Side-chain swaps in a nanobody against an actinomycete protein

The target is the pyridoxamine 5'-phosphate oxidase N-terminal domain-containing protein from Actinomycetes.

Target sequence: MTAPEELRAAKYVLLTTFRRDGSAVSTPVWILPAPGDELAIWTGEDTGKIKRIRRDNRVTLAPCTVRGRVLGETVEATARIGSREQTHWAARRILRKYGLIGLSVLAGSLLKNRRLGGVAVFLTL

Starting nanobody, numbered sequentially along the chain: QLQLVESGGGLVQAGGSMRLSCAASRNIIGFMVGWHRQAPGKQRELVAKISSLGTNYADSVKGRFTISRDNTKNTVYLQMNSLKVEDTAVYYCAAFEVSKPKEYWGQGTQVTVSS

In silico complex, binder last:
């Protein structure tokens, strides 16, 4: 299985983003297949990873366990921040892929933010 | 281990040009390589990055700076044109090994742009 195929099949990927000073930060995230052979994540909009991606959109991805243990090849990707419409798309995909666990995460965001929070990030390999 | 050595810094008049080189001790295919800079009293910041997916630049240098590499010489270059006093900083070469997440940094080279 190729690295892109492995990432599309994964539940979690280890996303590595870079601070302003160039140091790396790695975080396990849920991964979604997206149109046009892209991948997507949904994440909190005020997280450090979003600030880092806005500054430096070159990231790496590897399939991983929920705790971040790498299970396959690490590859480079280009990240872009999705629109509000694309964020709503990603939220619907979380519900389809993760069921009740996905619902609890989205409901928690709604309660905390008084609206569906978060932001979609699209990843091109 | 990977060692990075920067060269090419110095004093230049505003409006001038300068080329920085970052020599790597081995093959850098499979690395994301970039130039960062730190001006006095400021945080270090990304200037330009090159990898298998292409190049990326800070907004403050777009159109003026060009990053490139020569894999036969294991060297990454930063061509800096239309230099401004604000570009005065220590410039660092950094490499990130994609397959084995690990960072490598050079010692830096001073660039001083006089008005």
């Amino acid at each position: 299985m190729t690295a892109p195929e492995e990432l599309r099949a994964a539940k979690y990927v280890l996303l590595t983003t870079f601070r302003r000073d160039g140091s790396a930060v790695s975080t396990p995230v849920w991964i979604l297949p997206a149109p046009g052979d892209e991948l997507a994540i949904w994440t909190g909009e005020d997280t450090g990873k979003i600030k880092r991606i806005r500054r430096d959109n070159r990231v790496t991805l590897a399939p991983c366990t929920v705790r971040g243990r790498v299970l396959g090849e690490t590859v480079e990707a280009t990240a872009r921040i999705g629109s509000r419409e694309q964020t709503h798309w990603a939220a619907r995909r979380i519900l389809r892929k993760y069921g009740l666990i996905g619902l609890s995460v989205l409901a928690g965001s709604l309660l905390k933010n008084r609206r569906l929070g978060g932001v979609a990030v699209f990843l091109t390999l | 281990q990977l060692q990075l050595v920067e060269s090419g810094g110095g004093l230049v008049q505003a409006g001038g040009s300068m080329r920085l080189s970052c020599a790597a001790s081995r093959n850098i295919i499979g690395f994301m390589v970039g130039w960062h800079r730190q001006a006095p009293g400021k945080q270090r910041e990304l200037v330009a990055k090159i990898s298998s997916l292409g190049t990326n630049y800070a907004d403050s240098v777009k159109g003026r700076f060009t990053i490139s590499r020569d894999n036969t010489k294991n060297t990454v270059y930063l061509q800096m044109n239309s230099l401004k006093v604000e570009d005065t900083a220590v410039y660092y070469c950094a490499a990130f090994e994609v397959s084995k997440p690990k960072e490598y940094w050079g010692q830096g080279t001073q660039v001083t742009v006089s008005s």

All structures and effects on binding are computed rather than measured, and may be mistaken.

(1) L53F/N56D gives a much worse predicted binder than the starting template. In the binder's CDR2, L53 lies against target E76, A77 and L125, while N56 hydrogen-bonds to target N57. The variant has no reliable modelled placement. The ring may fit poorly, or the new carboxylate may repel target D56.

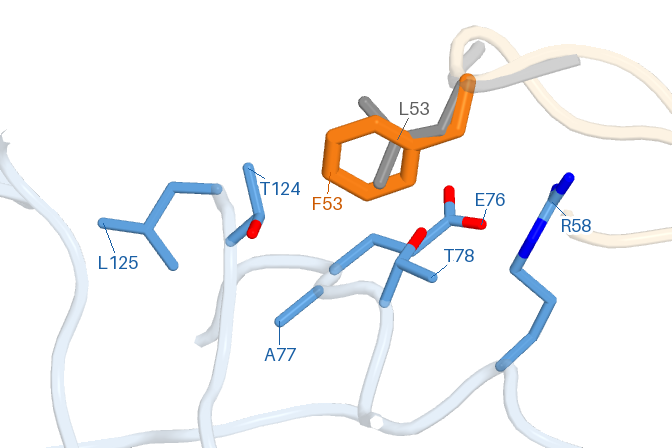
L53F overlaid on the template's pose near target E76, A77 and L125, with the old side chain gray, the new one orange and target residues blue. In every panel, a dashed line is a polar contact in that particular model; only those that persist from model to model count as bonds in the text.

(2) With G54L/F96A, predicted binding moves sharply downward. The backbone of G54 in CDR2 hydrogen-bonds to target R58, and F96 in CDR3 rests on target F18 and T60. No dependable complex emerges, so crowding at 54 and loss of the ring at 96 both remain possible causes.

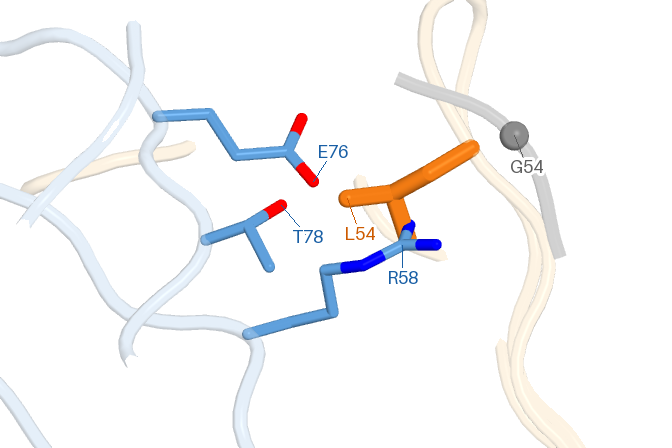
G54L overlaid on the template's pose, beside target R58, E76 and T78.

(3) The binder bearing E103Y is predicted to hold the target about as well as the template, which is retained. This CDR3 residue keeps its contact with target S23, adds F18 and G22, and shifts its hydrogen bond from the target backbone at A24 to G22. The broader contact brings no evident benefit.

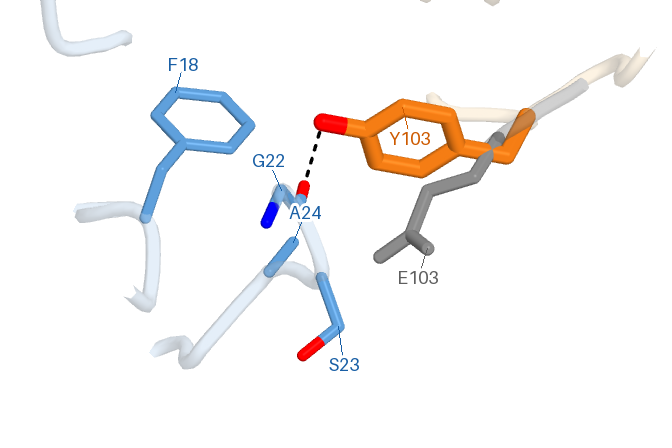
E103Y beside target F18, G22, S23 and A24.

(4) L53V/G54Y is expected to impair binding severely. Valine shortens the side chain that reaches target E76, A77 and L125, while tyrosine adds bulk where the binder backbone meets target R58. Either could unsettle CDR2, but the variant cannot be placed with confidence.

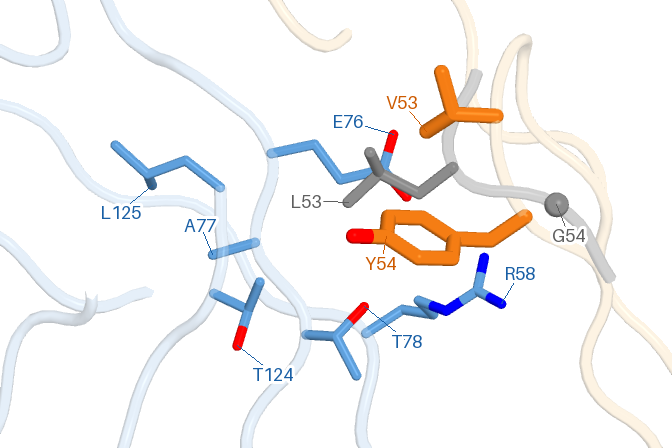
L53V/G54Y overlaid on the template's pose, near target R58, E76 and L125.

(5) L53I/N56L yields a better predicted binder and becomes the template. I53 keeps target E76 and A77 and exchanges L125 for R58. L56 gives up the hydrogen bond to target N57 to lie against target D56 and R58, and binder S51 loses its bond to that arginine. Nonpolar packing around the arginine may outweigh the lost bonds, although neither swap is tested alone.

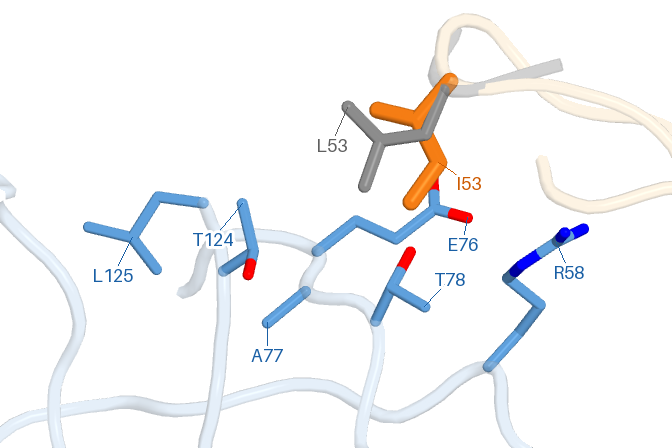
L53I among target R58, E76, A77 and L125.

(6) For M32H, the computed direction of binding is steeply downward. M32 in CDR1 fits among target F18, R58 and E76, and the variant has no trustworthy pose. A rigid, polar imidazole plausibly substitutes badly for a flexible, nonpolar chain here.

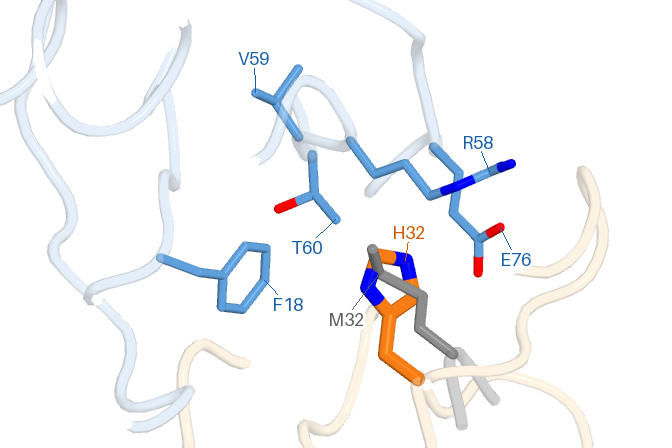
M32H beside target F18, R58 and E76.

(7) The binder carrying T55E/E103Q is predicted to grip the target better than the template, and replaces it. Binder position 55 keeps its backbone hydrogen bond to target R58. Q103 bonds to the target backbone at G22 instead of A24 and leaves S23, while binder I53 loses target A77. The amide can donate a hydrogen bond, unlike a carboxylate, and E55 brings negative charge near the arginine; either might help.

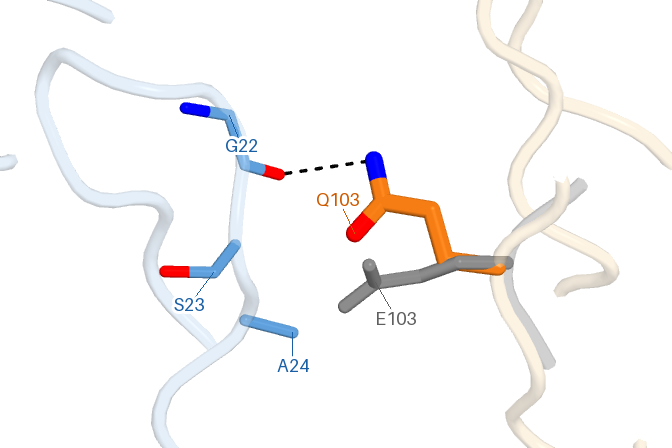
E103Q beside target G22, S23 and A24.

(8) G54D/Q103E is expected to weaken binding greatly. Binder D54 forms a salt bridge with target R58 in place of glycine's backbone bond, and I53 slips from that arginine to target A77. Binder E103 returns to target S23 and A24. The new salt bridge does not rescue the pair, and the cost cannot be assigned to one swap.

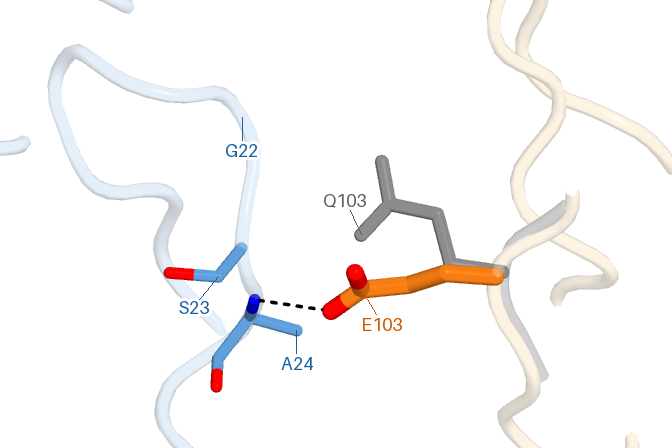
Q103E beside target G22, S23 and A24.

(9) P101I makes a better predicted binder and is carried forward. The CDR3 proline has no persistent contact, whereas isoleucine reaches target T74. Binder F96 also gains target T16 and A24, and Q103 adds a hydrogen bond to the target backbone at A24. Replacing proline may both supply nonpolar surface and let the loop settle closer.

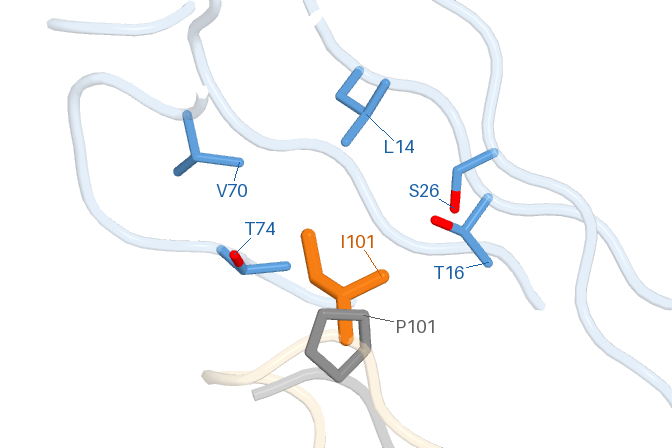
P101I near target L14, T16, V70 and T74.

(10) Under M32W/G54W, predicted binding falls steeply. Binder M32 already nestles among target F18, R58 and E76, while G54 only grazes the arginine. Two indole rings may need more room than exists, although no credible pose is available to show this.

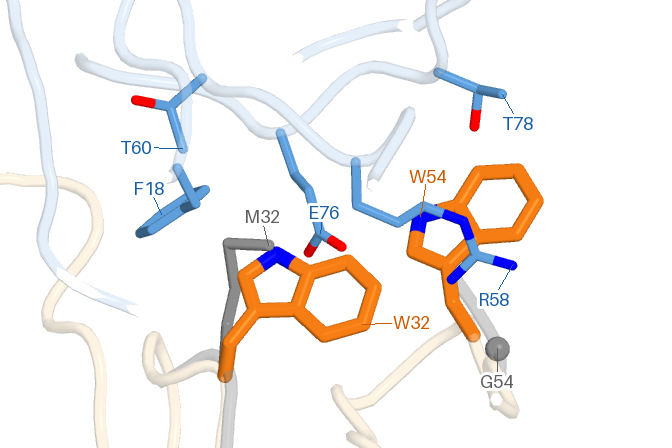
M32W/G54W overlaid on the template's pose, near target F18, R58 and E76.

(11) The K49F binder is predicted to adhere far more weakly than the template. K49 in CDR2 forms a salt bridge with target D56 and lies along target R58. The variant's placement is uncertain, but phenylalanine cannot supply that charge pairing, which likely contributes.

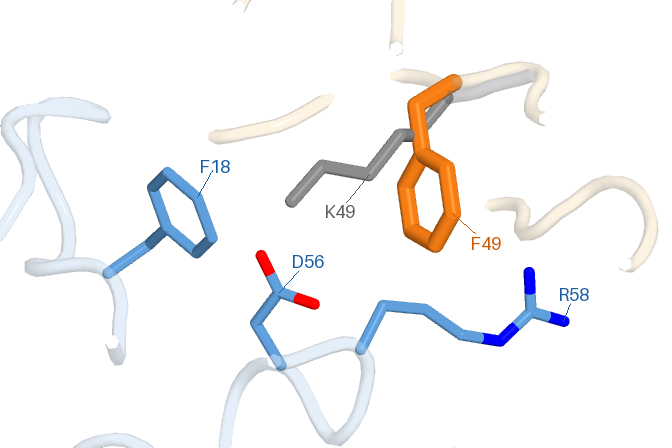
K49F overlaid on the template's pose, beside target F18, D56 and R58.

(12) K49D/I53M is expected to impair binding. Binder D49 trades the salt bridge with target D56 for one with R58. Binder M53 leaves that arginine for target A77 and L125, and binder E55 loses its backbone bond to it. The alternative charge pair seems an incomplete substitute, though methionine may share the blame.

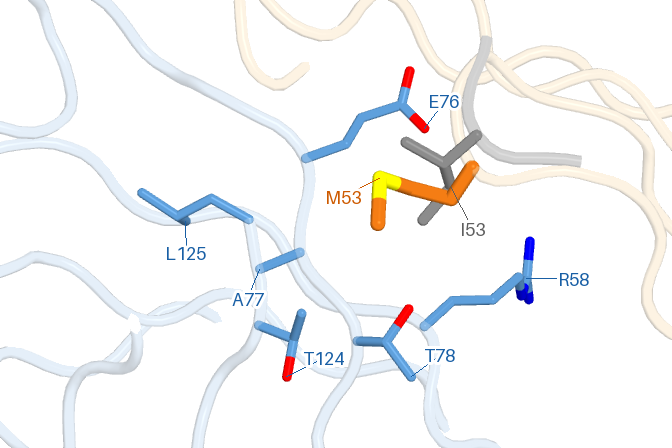
I53M among target R58, E76, A77 and L125.

(13) S52G/E55R brings essentially no change in predicted binding, and the template stays. Binder position 52 only brushes target E76 as either residue, and position 55 still bonds to target R58 through its backbone. A main-chain contact may explain why even charge reversal is tolerated.

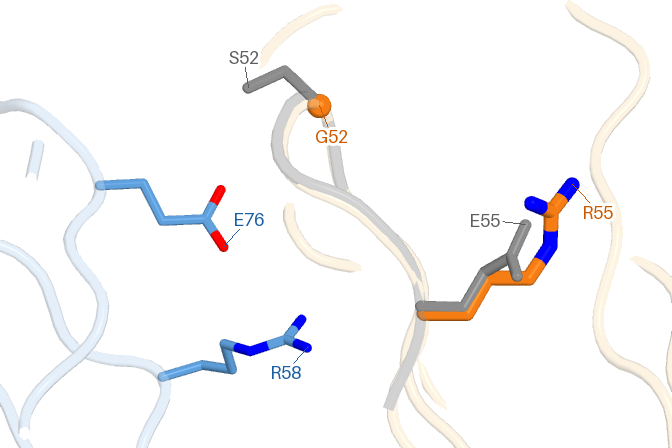
S52G/E55R beside target R58 and E76.

(14) For Q103Y, computed binding turns strongly downward. Glutamine hydrogen-bonds to the target backbone at G22 and A24; tyrosine spreads over target F18, G22, S23 and A24 but keeps only the G22 bond. Binder F96 loses target A24 and T60, and framework Q43 loses target R20. Tyrosine was neutral against glutamate in variant 3, but here it appears to displace a better-fitting arrangement.

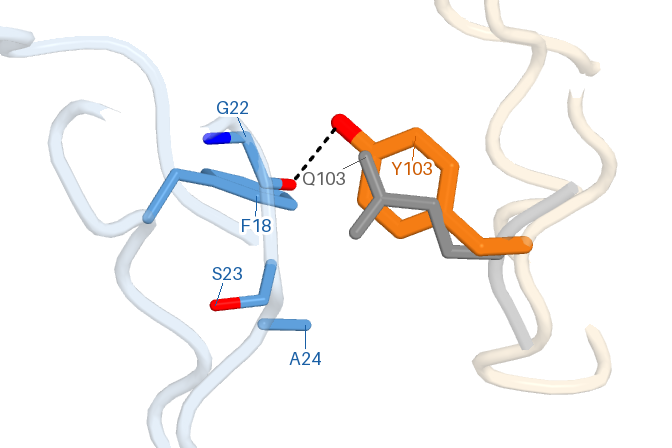
Q103Y beside target F18, G22, S23 and A24.

(15) The binder with F96M/I101L is predicted to stick less well than the template. The F96 ring spans target T16, F18, A24 and T60, of which methionine retains only F18. Binder L101 keeps target T74 and adds T16, but V98 loses target T60 and Q103 its bond to target A24. Losing the broad ring is a plausible cause, though not an isolated one.

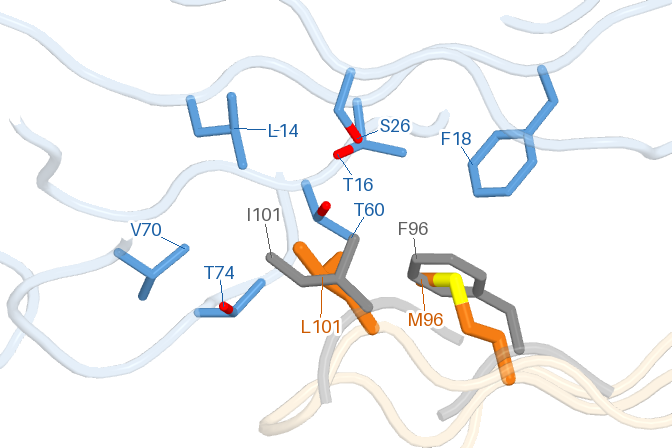
F96M/I101L near target T16, F18, T60 and T74.

(16) I53R/V98I is expected to make little difference to binding and is not kept. Binder R53 reaches the target backbone at T124 and L125 with hydrogen bonds, while I98 in CDR3 preserves valine's contacts with target T60, T74 and V75. Losses elsewhere may offset the gains: binder M32 leaves target R58, and Q103 releases target A24.

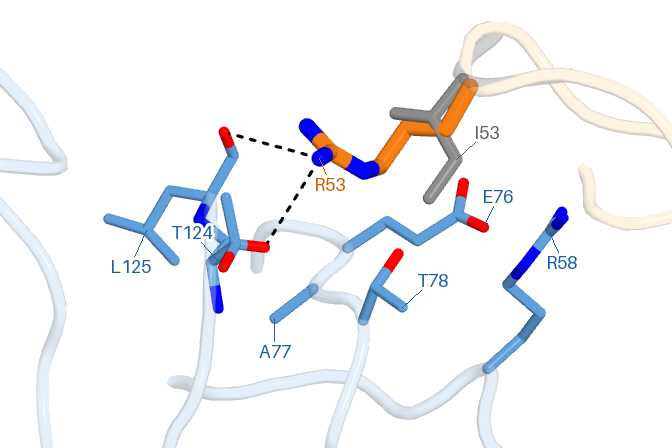
I53R near target E76, A77, T124 and L125.

(17) K49V/I101V produces a far worse predicted binder, with no convincing bound arrangement. Valine at binder position 49 cannot form the salt bridge to target D56, and at 101 it has less reach toward target T74. The first change echoes K49F, but both may matter.

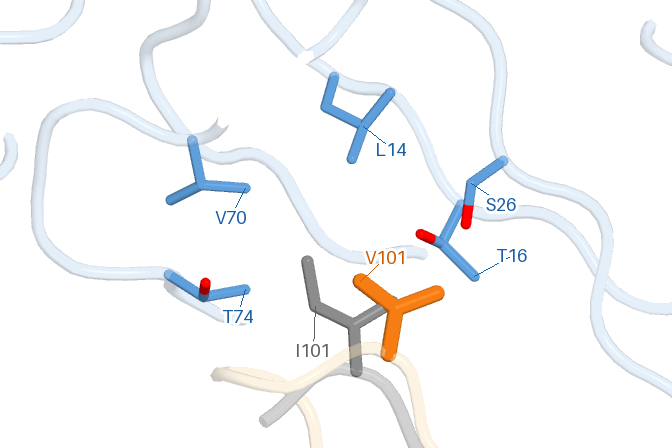
I101V overlaid on the template's pose, near target T16, V70 and T74.

(18) With S51N, predicted binding stays about level, and the template stands. The CDR2 asparagine keeps serine's hydrogen bond to target E76 and adds bonding and packing with R58. Meanwhile binder F96 loses target A24 and T60, and Q103 its bond to target A24, suggesting that CDR2 gains at the expense of CDR3.

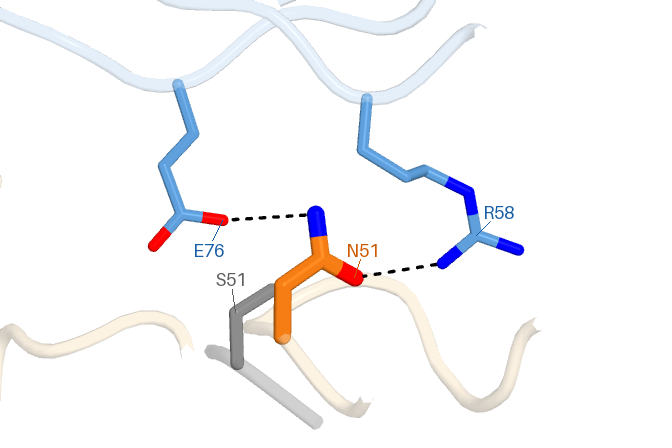
S51N beside target R58 and E76.

(19) The binder bearing L56Y/Q103N is predicted to hold the target much less well than the template. Binder Y56 abandons packing against target R58 for a hydrogen bond to the backbone of target R55. The shorter N103 reaches target G22 but not A24, and binder F96 loses target T60. Either swap could account for the decline.

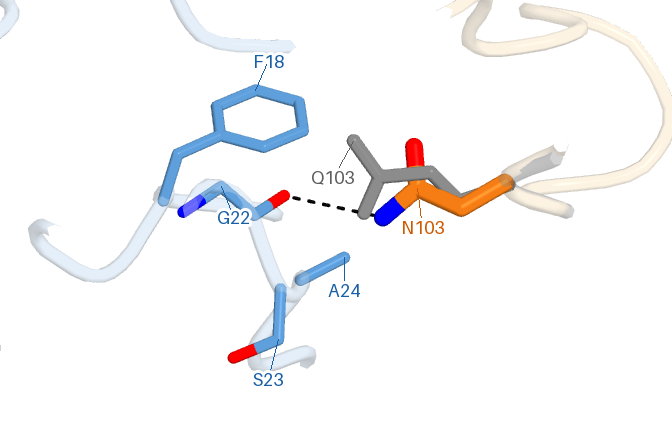
Q103N beside target G22, S23 and A24.

The best design overall is variant 9, which carries L53I/T55E/N56L/P101I/E103Q and is predicted to bind far better than the start.

Final sequence: QLQLVESGGGLVQAGGSMRLSCAASRNIIGFMVGWHRQAPGKQRELVAKISSIGELYADSVKGRFTISRDNTKNTVYLQMNSLKVEDTAVYYCAAFEVSKIKQYWGQGTQVTVSS

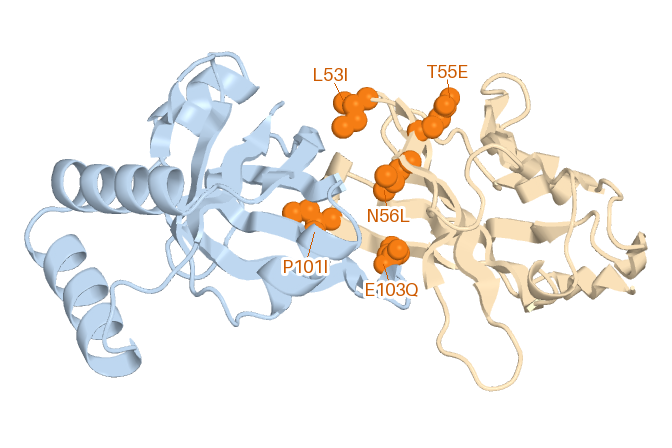
The final complex, with the target pale blue, the binder pale orange and side chains that differ from the start as orange spheres.

Around target R58, the predictions favor flexible methionine at binder position 32, lysine at 49 to pair with target D56, and aliphatic residues at 53 and 56. Glycine is the safest choice at 54, since every replacement accompanies a large predicted loss, though always alongside another swap. Binder positions 51, 52 and 55 tolerate the alternatives tried, as does 53 with arginine.

In CDR3, they favor phenylalanine at 96 across target T16, F18, A24 and T60, a branched nonpolar residue at 98, and isoleucine at 101 against target T74. Glutamine is preferred at 103, where it reaches the target backbone at both G22 and A24. Framework H36, Q43, R44 and W105 meet the target's R20 to G22 stretch, but their preferences are untested. The modelled results argue against rings at binder positions 32 and 49, tyrosine in place of Q103, and extra contacts that come at the cost of existing ones.